The target is a nucleoside deoxyribosyltransferase from a viral metagenome.

Target sequence: MLKVYVAGKISADTPAEMFANIRRGIALTVDIIRLGHAPYPTFTNFLWSLHEEIPNETFYSMDLAWLASADVMVVVPEGHDQSFGVHELEVPLCEELGIPVCMGIEDFKDWLHKYELLHEKKS

Starting minibinder sequence: SNSSGYILVQIARAILPGAIAKMTKEEQEDMEDDLMELQDKMRAGEYDNDEEVDEALDKFFKKHGIDKNSESAIIFRNLVLIIFRKKKAMN

Modelled complex:
Amino acid sequence: MLKVYVAGKISADTPAEMFANIRRGIALTVDIIRLGHAPYPTFTNFLWSLHEEIPNETFYSMDLAWLASADVMVVVPEGHDQSFGVHELEVPLCEELGIPVCMGIEDFKDWLHKYELLHEKKS
Amino acid sequence: SNSSGYILVQIARAILPGAIAKMTKEEQEDMEDDLMELQDKMRAGEYDNDEEVDEALDKFFKKHGIDKNSESAIIFRNLVLIIFRKKKAMN
């Protein structure tokens, strides 16, 4: 079972666009669950703020700590090029730590297939 | 130019915005240069353990007028240590 960090665009100019971004992140998360792996979605962080206001830097800290322990990062393709967090924090951390990055569910499935073949040969 | 290959600089911009807002452009550039040096030393294996990284971070906070007991400084220290431990384990 792999630890899969799920990244992508969240913020938007309108609440409707923001919820659409969150919906796409949730859909990708569920796809990873169905494949039998353990996702960490950043898209649900807003739930913690329902209890009390939490600074953005605290969420950055929490997310990057989980990313540093992940086996792979999977990015929601839609709007990824507009995400500061993806391009300025998460991708550079993956590069520093040698964490594979997949763009969307099909890229993850392809990567996973190659990974499983390599792991089977070691047995 | 710049710091694009240095995650510690990007983390500082995200985690220490309050401290950076008090800096001149020249002070920020000096702070970011020190972070690039810290990261280069980590990449080169110049730190043997957490305590050496902690000492380097204490000096960094003191030099740049950052309260090491502030929430943001504690968060920044913890992220740097996570990165250090992962880099060390890769060797």

Every structure and every change in binding described here is computed, not measured.

Is the Gln28Arg variant worth pursuing for binding?

Prediction: Not for binding, which is about the same. Position 28, in the binder's third helix, makes no lasting contact with the target as either glutamine or arginine, so the added charge has no evident partner. The starting design remains the running best.

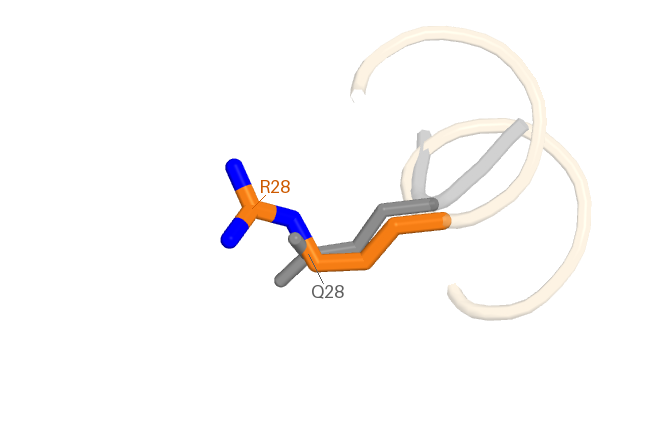
Gln28Arg, with no target residue near enough to draw; close-ups show the old side chain in gray, the new one in orange and target residues in blue. In every panel, a dashed line is a polar contact in that particular model; some don't hold up in repeat predictions, and the text doesn't count them.

Does Lys86Leu hurt binding?

Prediction: Yes, badly. Lys86, in the binder's fifth helix, lies against the target's Ala68 and Leu97. With leucine, no reliable bound arrangement emerges, so there are no new contacts to compare. The site may need a side chain with a polar tip. Lysine stays.

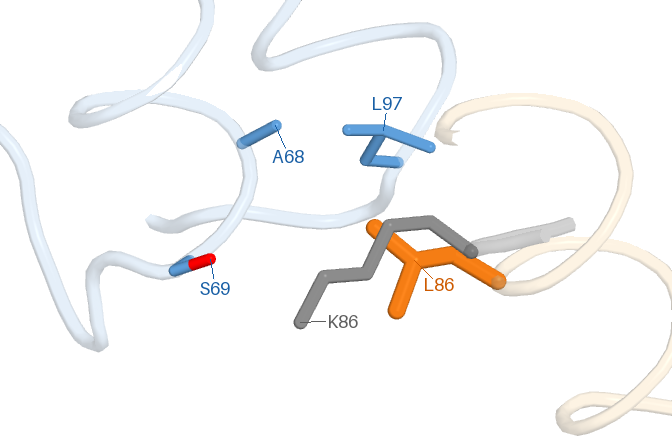
Lys86Leu beside the target's Ala68, Ser69 and Leu97.

Is the Leu79His variant a stronger binder than the running best?

Prediction: No, weaker. Leu79, also in the fifth helix, rests on the target's Ser61 and Leu64. Histidine keeps both contacts, reaches Ala65 and hydrogen bonds to the side chain and backbone of Ser61. Those bonds apparently do not repay the cost of putting a polar group on a largely nonpolar patch, and leucine is kept.

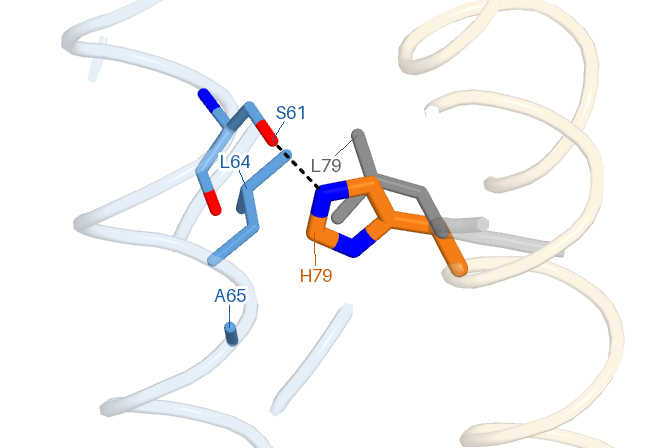
Leu79His with the target's Ser61, Leu64 and Ala65.

Would the Gln10Arg variant hurt the binder's grip on the target?

Prediction: No, it would improve it. Gln10, in the binder's first helix, only grazes the target's Glu88 and Leu89. Arginine forms a salt bridge with Glu88, hydrogen bonds to its backbone and leans on Pro92. Its greater reach and positive charge probably explain the gain. This variant becomes the running best.

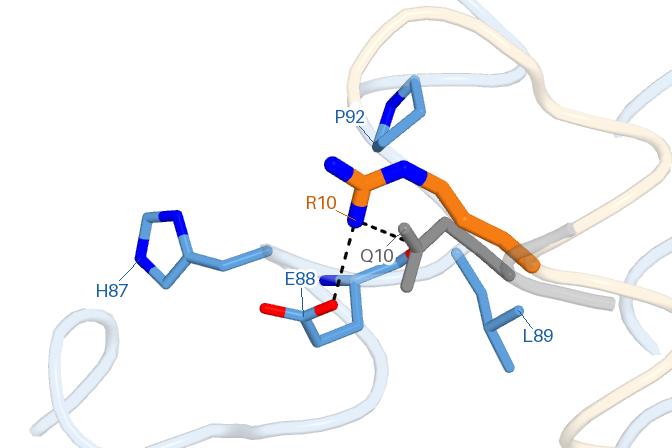
Gln10Arg near the target's His87, Glu88, Leu89 and Pro92.

Is binding to the target preserved in the Ile75Gln variant?

Prediction: Preserved and improved. Ile75, in the binder's fifth helix, just brushes the target's Ser61. Glutamine settles against Ser61 and Thr58 and hydrogen bonds to Thr58, although the binder's Ile15 loses contact with the target's Glu57. An amide seems to suit these hydroxyl-bearing neighbors better than a hydrocarbon does. The running best now carries Gln10Arg+Ile75Gln.

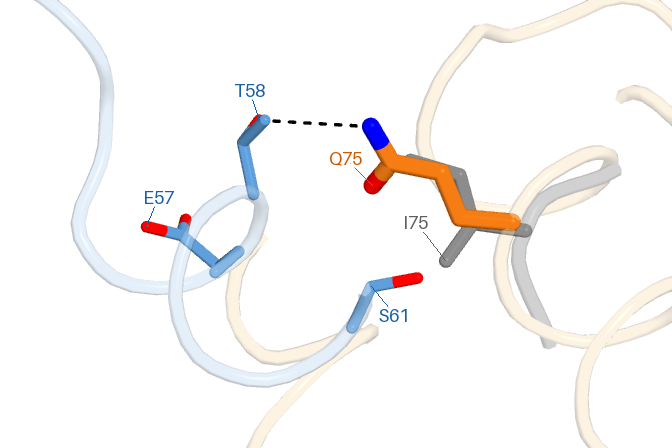
Ile75Gln with the target's Glu57, Thr58 and Ser61.

How does Ile7Lys affect this binder compared with the running best?

Prediction: It probably binds far less well. Ile7, in the first helix, nestles against the target's Pro92, Leu93 and Glu96, whereas lysine holds no stable contact, even with the acidic Glu96. The binder's Arg10 also loses its backbone bond to Glu88 and its contact with Pro92, and the binder's Gln39 loses its hydrogen bond to Glu96. Isoleucine appears to be a hydrophobic anchor that steadies these other contacts, and it stays.

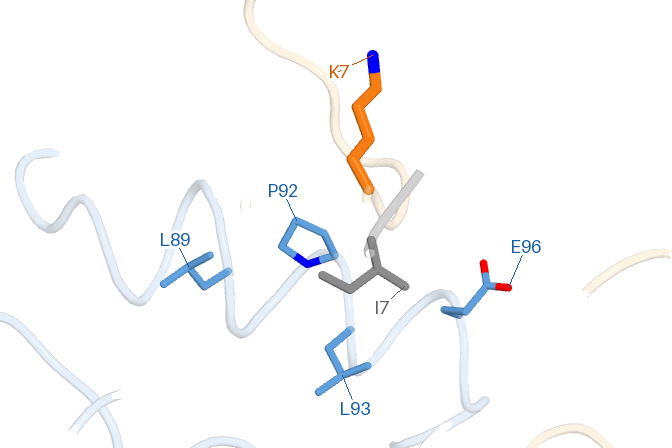
Ile7Lys facing the target's Leu89, Pro92, Leu93 and Glu96.

Is the Lys86Glu variant worth pursuing for binding?

Prediction: Not for binding, which should be unchanged. In the running best, Lys86 hydrogen bonds to the backbone of the target's Ala68 and touches Leu97. Glutamate lies against both and bonds to the target's Ser69 instead, while the binder's Lys87 stops packing against Glu96. Since reversing the charge is tolerated and leucine is not, hydrogen bonding may matter more here than the sign of the charge. Lysine is retained.

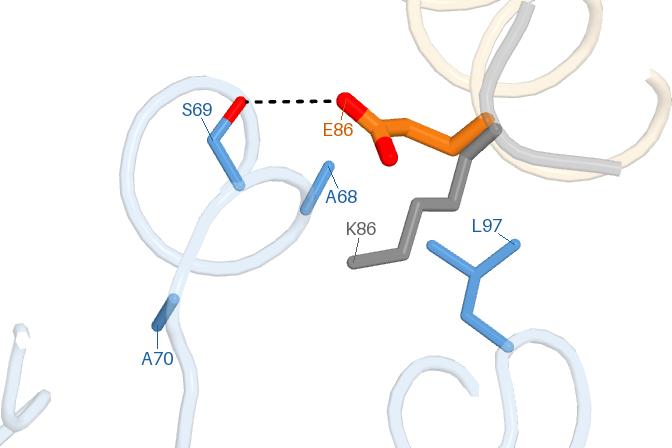
Lys86Glu among the target's Ala68, Ser69, Ala70 and Leu97.

Does Ile83Phe hurt binding?

Prediction: No, binding is essentially unchanged. Ile83, in the binder's fifth helix, meets the target's Leu93. The larger ring rests on Glu96 and Leu97 instead, and the binder's Gln39 gives up its hydrogen bond to Glu96. One nonpolar contact seems to substitute for another without net gain, so the change is not carried forward.

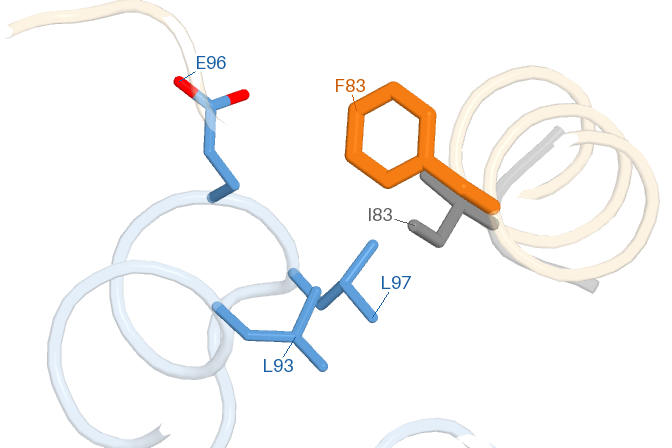
Ile83Phe with the target's Leu93, Glu96 and Leu97.

Is the Leu79Arg variant a stronger binder than the running best?

Prediction: No, much weaker. The binder's Leu79 now sits against the target's Leu64 and Ala65. Arginine touches Ser61 and Ala65 and, like histidine, hydrogen bonds to the side chain and backbone of Ser61. However, the Leu64 contact disappears, the binder moves on the target, and its Gln75 no longer bonds to Thr58. A long, charged side chain apparently fits this nonpolar patch poorly. Leucine stays.

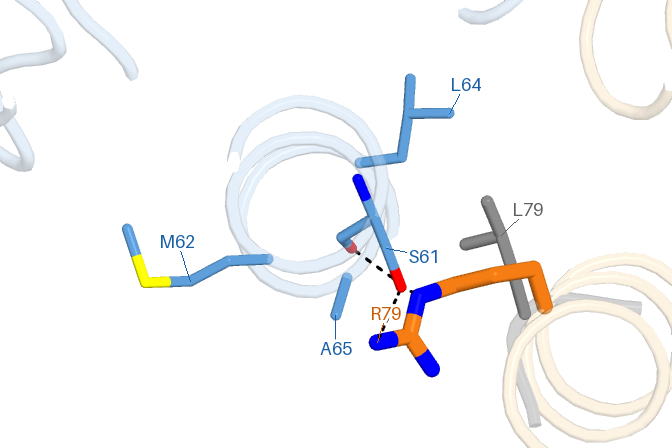
Leu79Arg beside the target's Ser61, Met62, Leu64 and Ala65.

Would the Arg43Asn variant hurt the binder's grip on the target?

Prediction: No, binding should hold steady. Arg43, in the binder's third helix, forms a salt bridge with the target's Glu96, which the shorter asparagine scarcely reaches. The binder's Lys87 also loses its bond to the Glu96 backbone and its contact with Leu97. These losses leave the even result unexplained, though Lys87's own salt bridge to Glu96 may make Arg43 dispensable. The running best is unchanged.

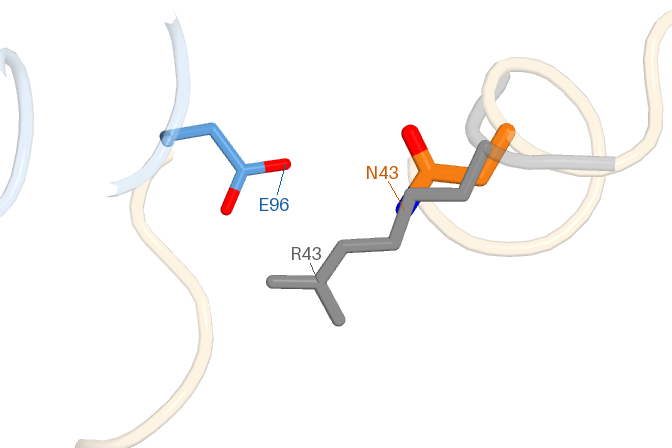
Arg43Asn and the target's Glu96.

Is binding to the target preserved in the Ile83Ala variant?

Prediction: No, it is reduced. Alanine gives up isoleucine's contact with the target's Leu93 and only skims Leu97. The binder's Lys87 stops packing against Glu96 and Leu97, although its Lys86 gains a hydrogen bond to the backbone of the target's Ala70. With phenylalanine tolerated here, the likely problem is too little nonpolar bulk. Isoleucine is kept.

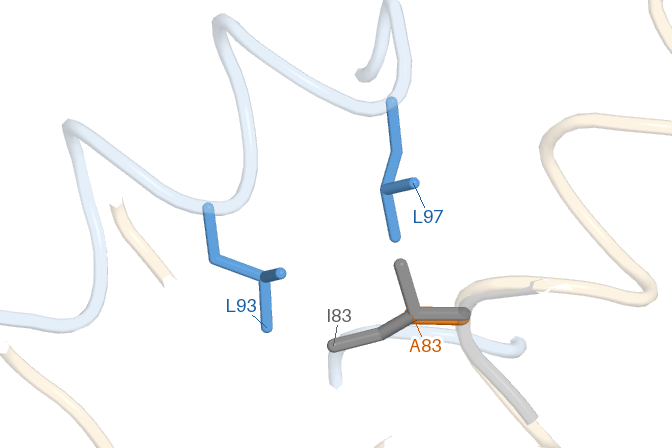
Ile83Ala opposite the target's Leu93 and Leu97.

How does Pro17Leu affect this binder compared with the running best?

Prediction: It probably binds about equally well. Pro17, in the binder's second helix, touches the target's Glu57, and leucine does the same. A larger hydrocarbon presumably has little to gain from an acidic neighbor. Proline remains.

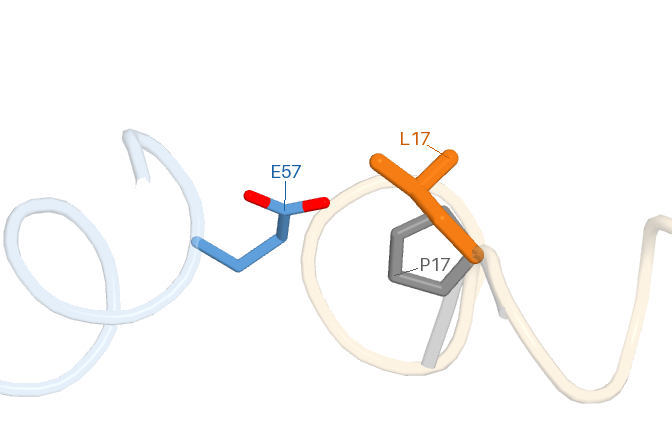
Pro17Leu next to the target's Glu57.

Is the Pro17Lys variant worth pursuing for binding?

Prediction: Not for binding, which again stays level. Lysine could in principle pair with the target's Glu57, but it makes only glancing contact where proline rests against it, and no salt bridge forms. This position seems to contribute little, and the change is set aside.

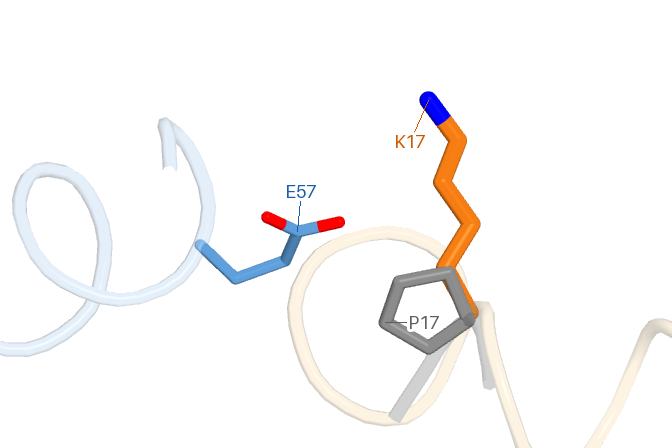
Pro17Lys next to the target's Glu57.

Does Arg10Val hurt binding?

Prediction: Yes, it hurts. Valine finds a nonpolar contact with the target's Leu89 but surrenders arginine's salt bridge and backbone bond to Glu88, along with the Pro92 contact. Both glutamine and valine do worse than arginine, which suggests that this position profits from a long, positive side chain. Arginine stays.

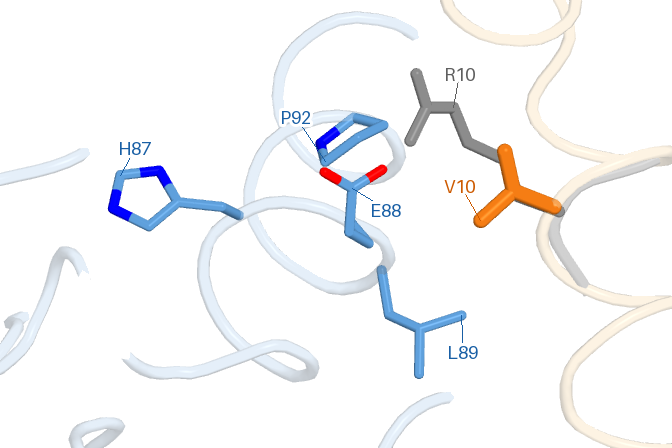
Arg10Val near the target's His87, Glu88, Leu89 and Pro92.

Is the Leu79Lys variant a stronger binder than the running best?

Prediction: No, far weaker. Leucine covers the target's Leu64 and Ala65, but with lysine the binder has no dependable placement, so its contacts cannot be read. Alongside histidine and arginine, the result suggests that this patch resists polar side chains, especially charged ones. Leucine is retained.

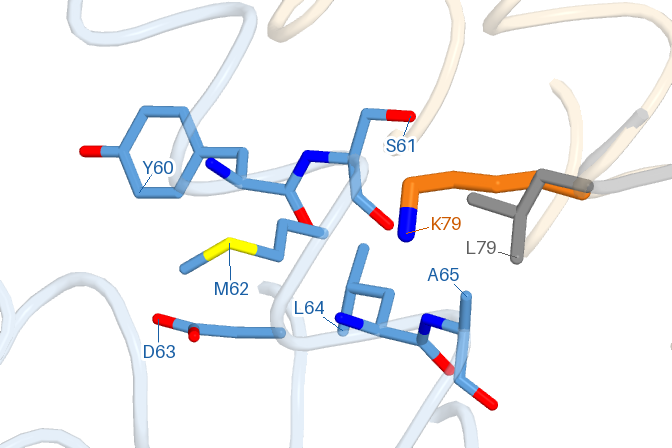
Leu79Lys, overlaid on the running best's pose, with the target's Tyr60, Ser61, Met62, Asp63, Leu64 and Ala65.

Would the Arg43Phe variant hurt the binder's grip on the target?

Prediction: No, binding should be much the same. Phenylalanine lies against the target's Glu96 in place of arginine's salt bridge. The binder's Gln39 loses its hydrogen bond to that glutamate, and its Lys87 no longer packs against it. As with asparagine, the salt bridge from position 43 appears optional. The change is not adopted.

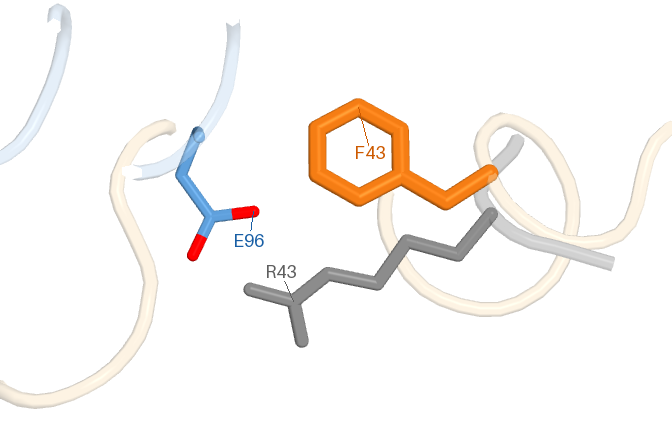
Arg43Phe and the target's Glu96.

Is binding to the target preserved in the Lys87Arg variant?

Prediction: Yes, essentially preserved. Lys87, in the binder's fifth helix, lies along the target's Glu96 and Leu97, forming a salt bridge with Glu96 and a hydrogen bond to its backbone. Arginine reproduces everything but the Leu97 contact, so either long, basic side chain seems to serve. Lysine stays.

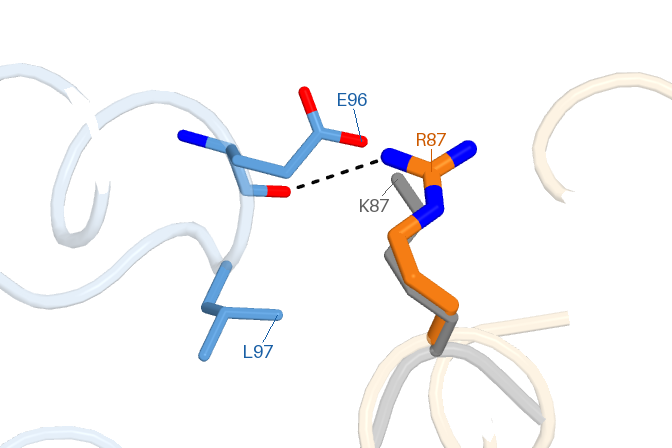
Lys87Arg with the target's Glu96 and Leu97.

The best design overall is Gln10Arg+Ile75Gln, which is predicted to bind far better than the starting design and has a confidently modelled interface.

Final sequence: SNSSGYILVRIARAILPGAIAKMTKEEQEDMEDDLMELQDKMRAGEYDNDEEVDEALDKFFKKHGIDKNSESAIQFRNLVLIIFRKKKAMN

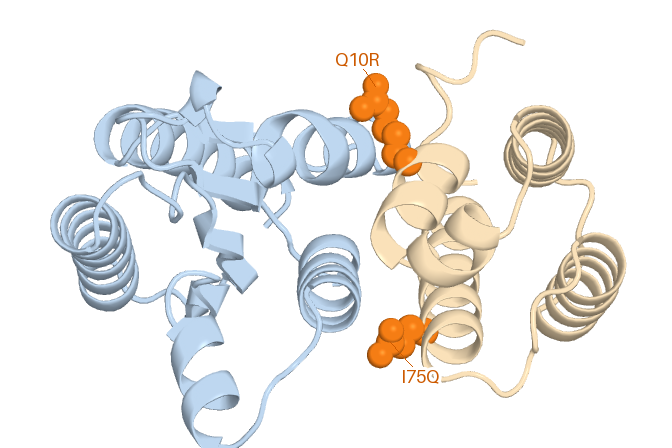
The whole final complex, with the target in pale blue, the binder in pale orange and the side chains changed from the start as orange spheres.

The predictions favor a binder that covers the target's nonpolar helical surface and places polar groups where partners await them. Binder positions 7, 79 and 83 want substantial hydrophobic side chains: isoleucine at 7 against the target's Pro92 and Leu93, leucine at 79 against Leu64 and Ala65, and isoleucine or phenylalanine at 83 near Leu93 and Leu97. The binder's Ala14, Ile15, Ile82 and Met90 add modelled contacts, but no step tests them.

Among the binder's polar positions, the predictions favor arginine at 10 for the target's Glu88 and glutamine at 75 for Thr58. Position 86 accepts lysine or glutamate, each hydrogen bonding near the target's Ala68, and position 87 accepts lysine or arginine opposite Glu96. Positions 17, 28 and 43 tolerate the changes tried without benefiting from them.

The predictions argue against lysine at binder position 7, polar or charged residues at 79, a side chain as small as alanine at 83, and swapping the hydrogen-bonding side chain at 10 or 86 for a hydrocarbon. On this target, a new hydrogen bond is predicted to help where it replaces a marginal contact, but not where it costs a well-seated hydrophobic residue.